# Substitutions in a nanobody directed at a Colwellia DUF2750 protein

Target, a DUF2750 domain-containing protein from unclassified Colwellia: MSLPEPLNQFIKHVETTQTFYGLQEPKSQEWVILDSVNFEEHDVMPLWSTTELASVHIADEWADYVVAPITVADWLEFWVEDLSNDPMVIGVDWRDEDNCAEYALSDYSQAIISIEKYV

Starting nanobody (VHH): QVKLQESGGGLVQPGGSLRLSCASSVPLSDFLAVGWYRQAPGKQRELVAGIFPQDLTKYADSVKGRFTISRDDAKNTVFLQMNSLTTEDTAVYYCNAYRRRGGDSIDYWGQGTQVTVSS

Structure prediction before any mutation:
């Protein structure tokens, strides 16, 4: 299956570094999670393939946040299970726009498996 | 100490089916992924199928649609259902369990089970 273009570009960046990024508040250690624009009654977790793409968003209400890494291995081992209990989609290279690409947790995670180095 | 024991190999005619089993001495949840590799004479070992948490799966292109990986956590066992076999599927099939901790990776291998597809 060929990946949709936003996810395909994301995966190409992550394949090399084995790491993607979210925004985390240092004091609370909470991650940015928003209401999904495209999926009623879902949250969206914005994630970025590079620190540069994420750092653009450290302003205004998120000025006290930091770009924080999540590795491919940690995602597959811990995050997928933790997030699977809630209605969650992933905002890939997220932007504050109505047309930002959002993917089901399972579709995003299946793409992440394709770049796990040993399997 | 982790031990993996394969069973279910044998001689089968083209178009036939086999079901491989791999029993683990520890719970499958101890691993990031469990799966099957194969090695034909004179060829490099290749991934056949892997299963990750939340039943996420990965297959080699050559077996998609013909092979199905599954797991029974209560029995610590992984299965490979192989249908529509061809002579090109002749190989030793190895069970593999994979654990990733930080930057390190640990692979565990079974001893292998021979699958021979011949008329």
């Amino acid at each position: 299956m060929s990946l949709p273009e936003p996810l395909n570009q994301f995966i190409k960046h992550v394949e090399t570094t084995q790491t993607f990024y979210g925004l985390q508040e240092p004091k609370s250690q909470e991650w940015v999670i928003l209401d999904s624009v495209n999926f009623e009654e879902h949250d969206v977790m914005p994630l970025w393939s590079t620190t540069e793409l994420a750092s653009v968003h450290i302003a205004d209400e998120w000025a006290d946040y930091v770009v924080a890494p999540i590795t491919v291995a940690d995602w597959l081992e811990f995050w997928v299970e933790d997030l699977s209990n809630d209605p969650m989609v992933i905002g890939v290279d997220w932007r504050d726009e109505d047309n930002c690409a959002e993917y089901a947790l399972s579709d995003y995670s299946q793409a992440i498996i394709s770049i796990e180095k040993y399997v | 100490q982790v031990k993996l024991q394969e069973s279910g190999g044998g001689l089968v005619q083209p178009g036939g089916s086999l079901r491989l089993s791999c029993a683990s001495s520890v719970p499958l949840s101890d691993f990031l992924a469990v799966g099957w590799y194969r090695q034909a004479p004179g060829k490099q070992r290749e991934l056949v199928a892997g299963i990750f948490p939340q039943d996420l799966t990965k297959y080699a292109d050559s077996v998609k649609g013909r092979f199905t990986i599954s797991r029974d956590d209560a029995k610590n066992t992984v299965f490979l259902q192989m249908n529509s076999l061809t002579t090109e599927d002749t190989a030793v099939y190895y069970c593999n369990a994979y654990r990733r901790r930080g930057g390190d990776s640990i692979d565990y291998w079974g001893q292998g089970t021979q699958v021979t597809v011949s008329s």

The site comprised two helical stretches of the target, around L76 and I113, and its C-terminal loop, E116 to V119. All structures and binding effects described here were computed, not measured. Numbering is sequential along each chain and follows no antibody scheme. Each mutant was built on and compared with the template, the best design up to that point.

## 1. L56N

L56N altered a CDR2 leucine lying against target V80, S109 and I113. The mutant's predicted grip loosened sharply. No reliable pose emerged, possibly because a polar amide suited this largely nonpolar patch poorly.

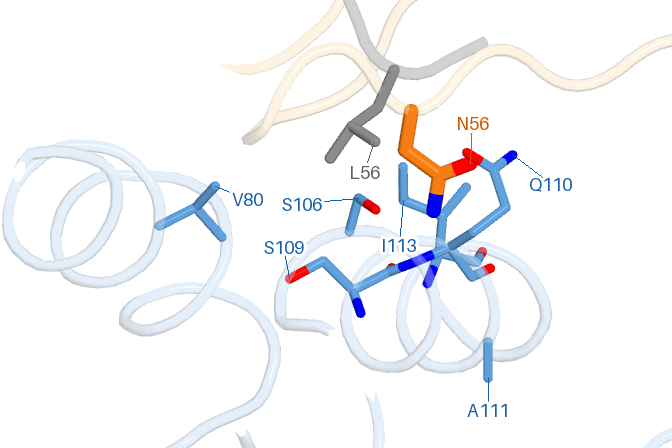
L56N overlaid on the template pose near target V80, S109 and I113, with the old side chain gray, the new orange and target residues blue. These views use one predicted model apiece and draw its polar contacts as dashes; the discussion ignores those that don't recur across predictions.

## 2. L56Y

L56Y replaced the same leucine, beside target V80, S109 and I113, with an aromatic residue. Here, modelled binding became far worse. The binder could not be placed confidently, suggesting that a large ring could not reproduce leucine's fit.

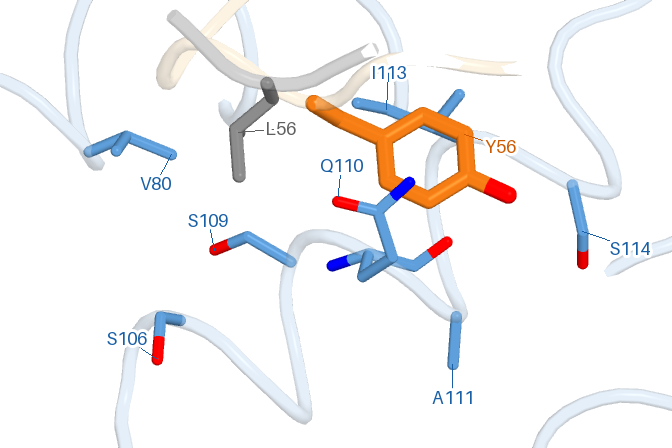
L56Y overlaid on the template pose near target V80, S109 and I113.

## 3. F52Y and Q54I

In CDR2, F52 had touched target L76, I113 and V119, and Q54 had touched V80 and E81. With F52Y and Q54I present, the predicted hold tightened, and this mutant became the template. Y52 retained target L76 and I113 and hydrogen-bonded to E116, while I54 added S84 to its contacts. The two contributions could not be separated.

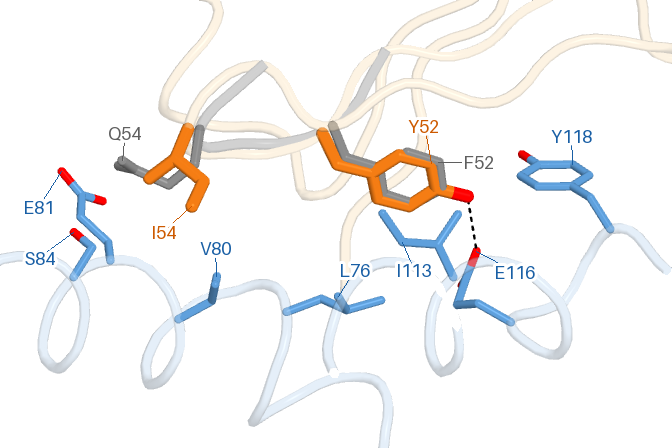
F52Y and Q54I with target L76, V80, E81, S84, I113 and E116.

## 4. P53L

P53L removed a CDR2 proline resting on target L76. This binder was predicted to underperform the template by far. It had no dependable pose, and proline's rigid ring may have been needed to shape the loop.

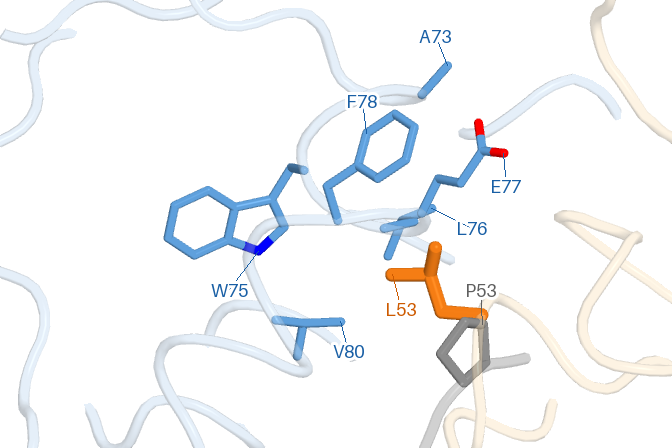
P53L overlaid on the template pose near target L76, E77 and V80.

## 5. N96S and Y98D

In CDR3, N96 had hydrogen-bonded to target Y118, and Y98 had grazed E116 and Y118. The computed grip of the N96S/Y98D mutant loosened. Neither new residue kept a consistent contact, probably because both were shorter, and aspartate may also have repelled target E116.

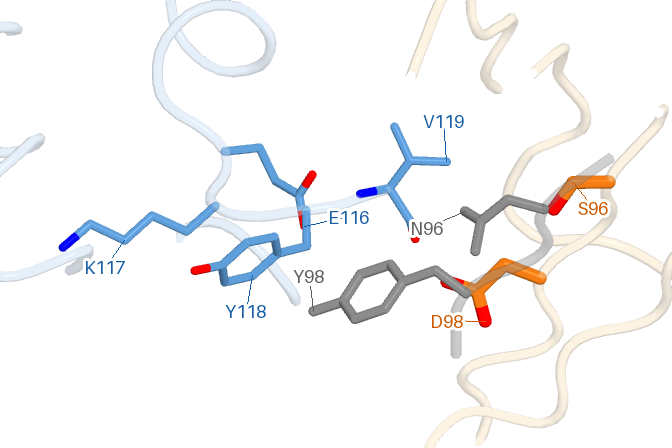
N96S and Y98D with target E116 through V119.

## 6. L32N and T57Y

L32 in CDR1 had contacted target A73 and E77, while T57 in CDR2 had made a backbone hydrogen bond to target Q110. For L32N with T57Y, predicted binding became much worse. No credible pose remained, and either lost nonpolar contact or added bulk could have been responsible.

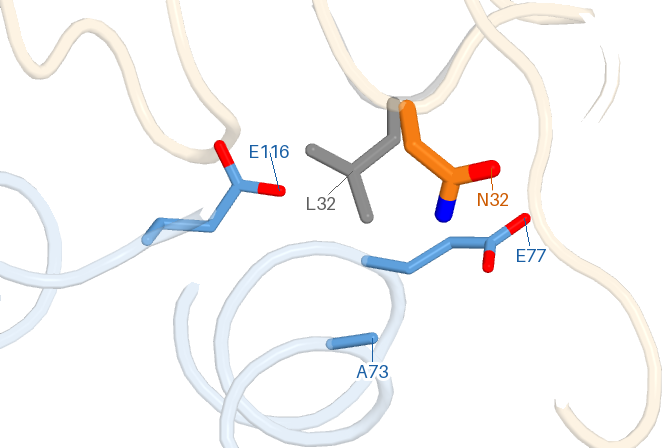
L32N overlaid on the template pose near target A73 and E77.

## 7. I54L

I54L moved the branch point of the CDR2 side chain touching target V80, E81 and S84. With leucine present, the expected hold stayed about the same, and the template kept isoleucine. L54 still met target V80 and E81, and binder K58 gained a hydrogen bond to the target's E116 backbone. The S84 contact appeared dispensable.

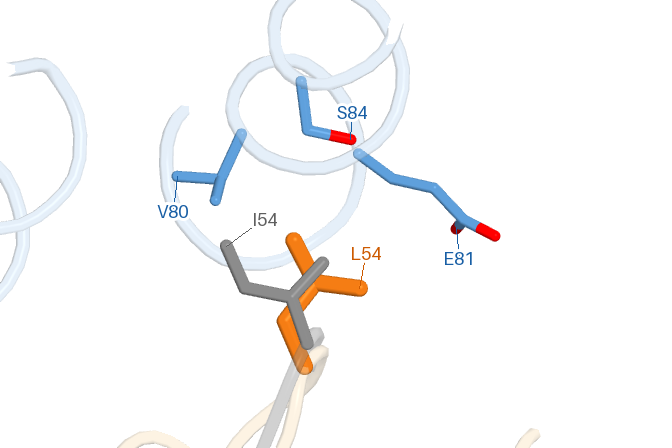
I54L with target V80, E81 and S84.

## 8. K58W

K58W replaced a CDR2 lysine that lay against target I113 and hydrogen-bonded to its backbone. The mutant was predicted to outbind the template and succeeded it. W58 kept the packing without the hydrogen bond, and binder R100 regained a starting salt bridge to target E116. The broad indole may have covered I113 more effectively.

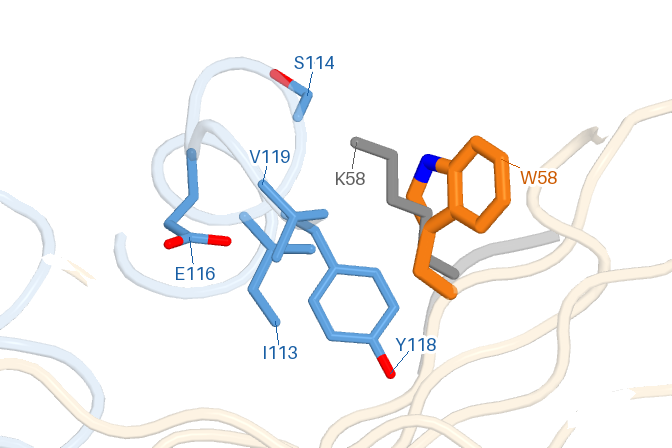
K58W with target I113, E116 and V119.

## 9. L32K and I54F

Binder L32 had touched target A73 and E77, and I54 had touched V80, E81 and S84. The modelled grip of the L32K/I54F mutant weakened greatly. Without a trustworthy pose, the loss could not be assigned to either the new charge or the larger ring.

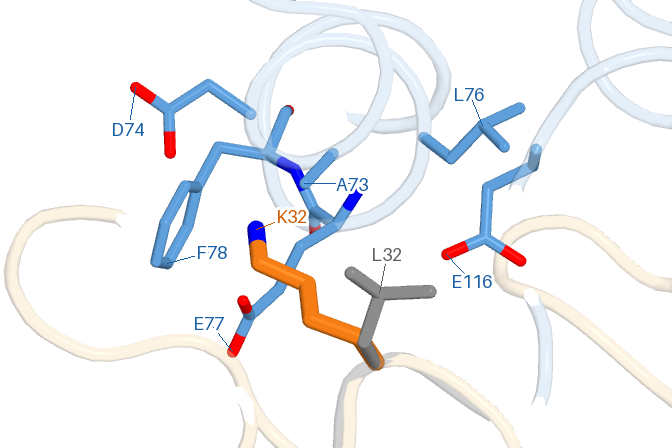
L32K overlaid on the template pose near target A73 and E77.

## 10. F31W

F31W enlarged a CDR1 residue that only brushed target E77. In this case, predicted binding worsened. W31 made no persistent contact, and binder R100 lost its salt bridge to target E116, hinting at an indirect effect on the neighboring loop.

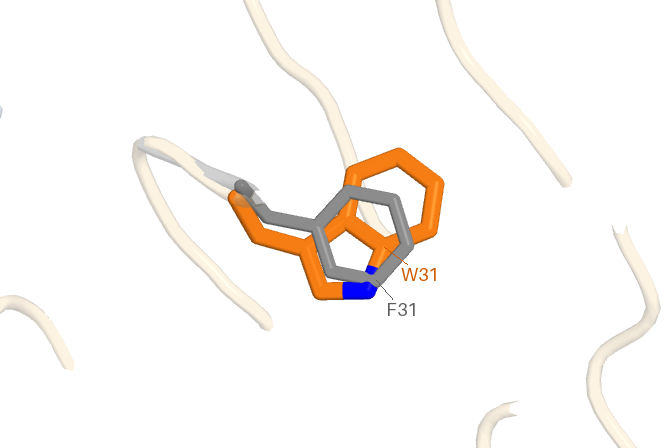
F31W, with no target residue near enough to be drawn.

## 11. Y52L

Y52L removed the CDR2 tyrosine that contacted target L76 and I113 and hydrogen-bonded to E116. With leucine there, the computed hold loosened drastically. No convincing pose was found, suggesting that this position needed a flat aromatic surface.

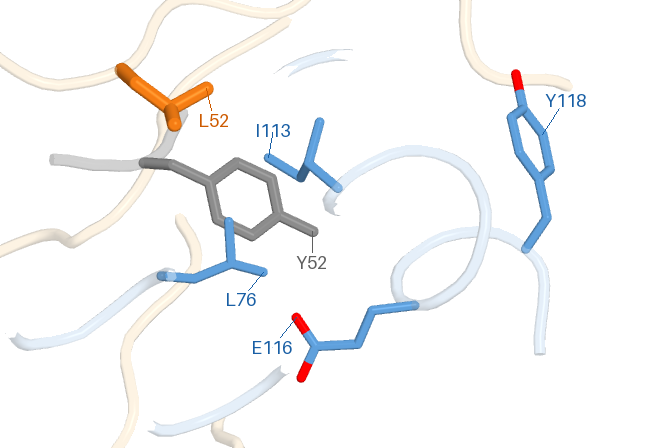
Y52L with target L76, I113 and E116.

## 12. Y52F

Y52F restored the starting residue, keeping the ring beside target L76 and I113 but deleting the hydroxyl bonded to E116. This binder was predicted to outbind the template by a wide margin and replaced it. F52 retained both nonpolar contacts, while binder L32, L47 and L56 gained contacts with target L76, V119 and S109, respectively. The hydroxyl may have cost more in desolvation and fit than its hydrogen bond repaid.

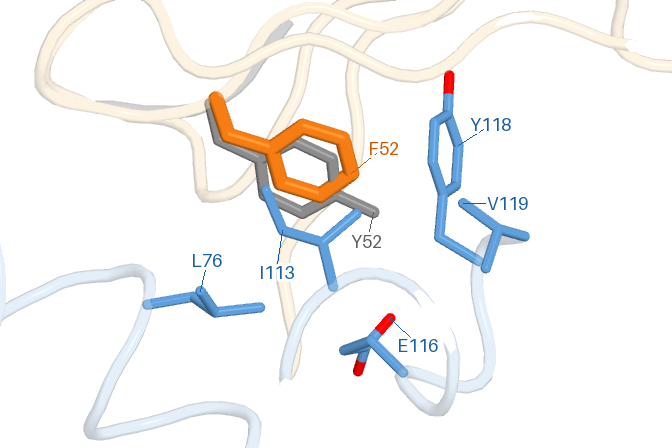
Y52F with target L76, I113, E116 and V119.

## 13. L56V

L56V shortened the CDR2 leucine, which now lay against target S106, S109 and I113. The mutant's predicted grip slackened severely. Its placement was uncertain, and since valine is also nonpolar, reach and shape probably mattered here.

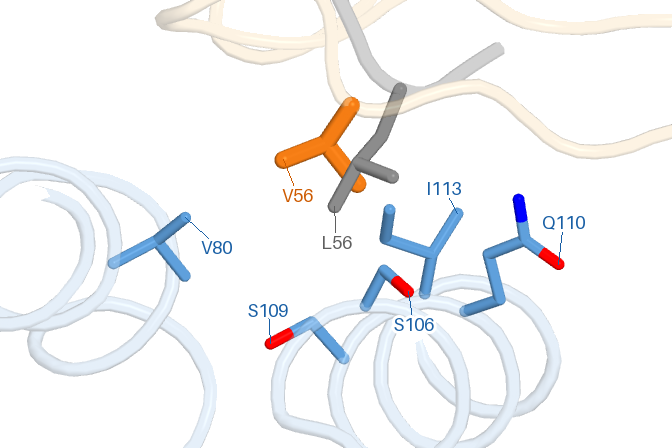
L56V with target S106, S109 and I113.

## 14. L56H

L56H put an imidazole where leucine had met target S106, S109 and I113. For this substitution, modelled binding became far worse. No reliable pose resulted, consistent with a position that required both leucine's shape and its nonpolar character.

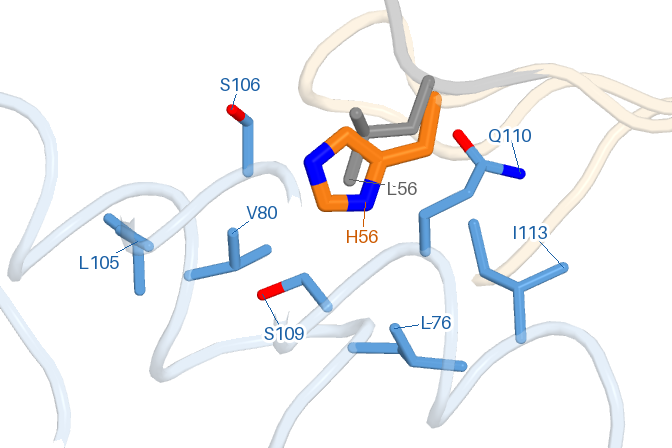
L56H overlaid on the template pose near target S106, S109 and I113.

## 15. I54V

I54V trimmed one carbon from the CDR2 residue touching target V80 and E81. With valine present, the predicted hold loosened greatly. The pose shifted, leaving V54 only skimming target S84. Binder L47 gained target Q110 and F52 gained V80 and S109, but binder L32 lost target A73, and A33 and G35 lost Y118. A longer side chain may have kept the binder in register.

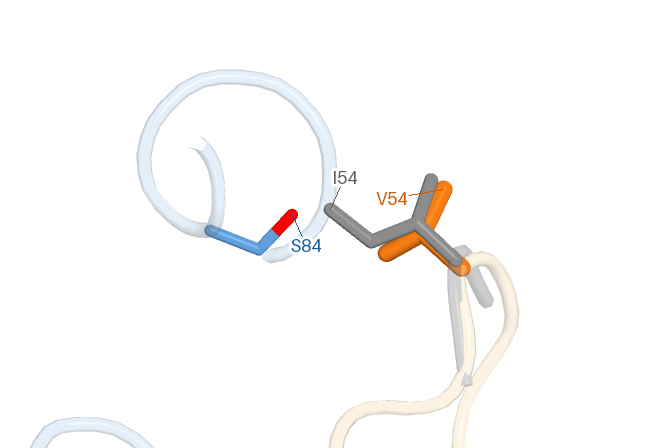
I54V near target S84, with the template overlaid on the new pose.

## 16. R100L

R100L neutralized a CDR3 arginine that rested on target A73, close to the likewise positive K117. This binder was predicted to fall far below the template. L100 kept the A73 contact and binder F52 gained target Y118, but binder Y98 lost its hydrogen bond and packing with E116, and L56 lost S109. These losses apparently outweighed any relief of charge repulsion.

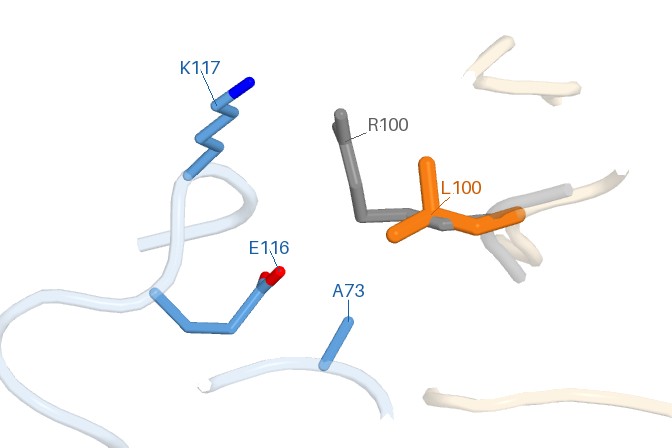
R100L with target A73, E116 and K117.

## 17. T57E and R100K

Binder T57 had bonded through its backbone to target Q110, and R100 had touched A73 near K117. The computed grip of the T57E/R100K mutant loosened sharply. No pose was secure enough for contacts to explain the loss or single out either substitution.

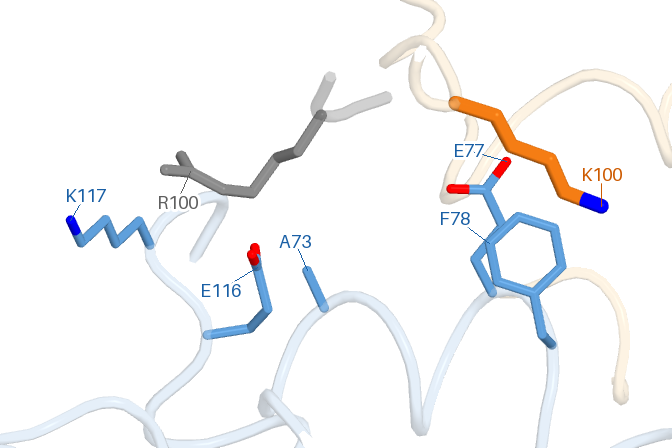
R100K overlaid on the template pose near target A73, E116 and K117.

## 18. L32Y and W58K

Binder L32 had contacted target A73, L76 and E77, and W58 had covered I113 and V119. For L32Y with W58K, predicted binding became much worse. The complex could not be modelled confidently. Reversing the earlier gain at position 58 probably contributed, while the effect of tyrosine remained unresolved.

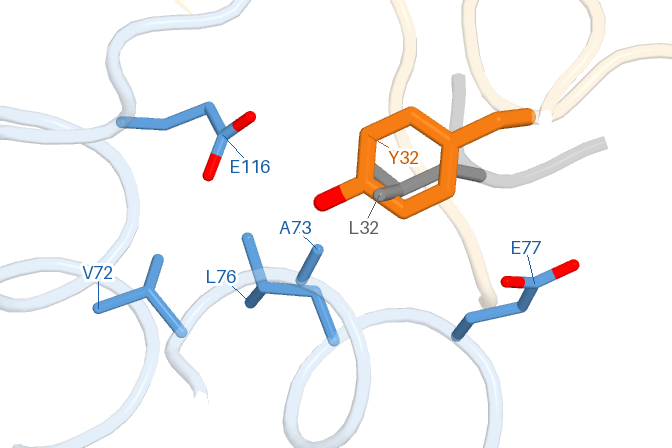
L32Y with target A73, L76 and E77.

## Final design and target preferences

The best design was mutant 12, which differed from the start only by Q54I and K58W and was predicted to bind far better, with a confidently modelled interface.

Final sequence: QVKLQESGGGLVQPGGSLRLSCASSVPLSDFLAVGWYRQAPGKQRELVAGIFPIDLTWYADSVKGRFTISRDDAKNTVFLQMNSLTTEDTAVYYCNAYRRRGGDSIDYWGQGTQVTVSS

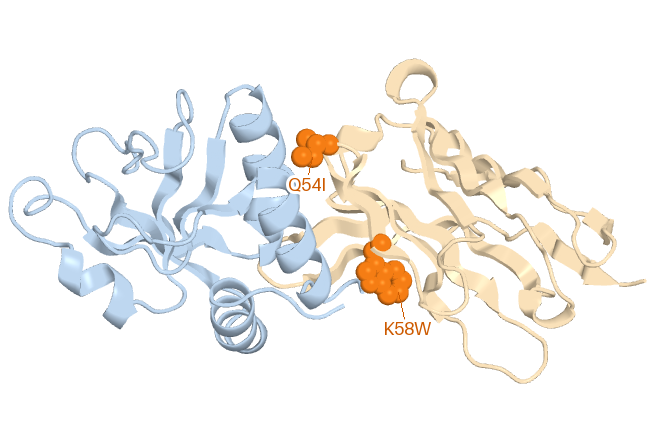
The final complex, with the target pale blue, the binder pale orange and the substituted side chains I54 and W58 as orange spheres.

The predictions favored a nonpolar CDR2 against target L76, V80 and I113: phenylalanine at 52, proline at 53, isoleucine or leucine at 54, leucine at 56 and tryptophan at 58. Around this core, binder L32 touched target A73, L76 and E77, the T57 backbone bonded to Q110, and R101 formed a salt bridge with E77. Target Y118 was surrounded by binder A33, Y37, L47 and Y98, with hydrogen bonds from N96 and the G35 backbone, although none of these positions was varied alone.

The predictions also favored keeping binder F31 over tryptophan and R100 over leucine. They disfavored leucine or an added hydroxyl at 52, leucine at 53, valine at 54 or 56, and polar or aromatic residues at 56. Close nonpolar fit in CDR2 appeared to matter more than extra side-chain hydrogen bonds.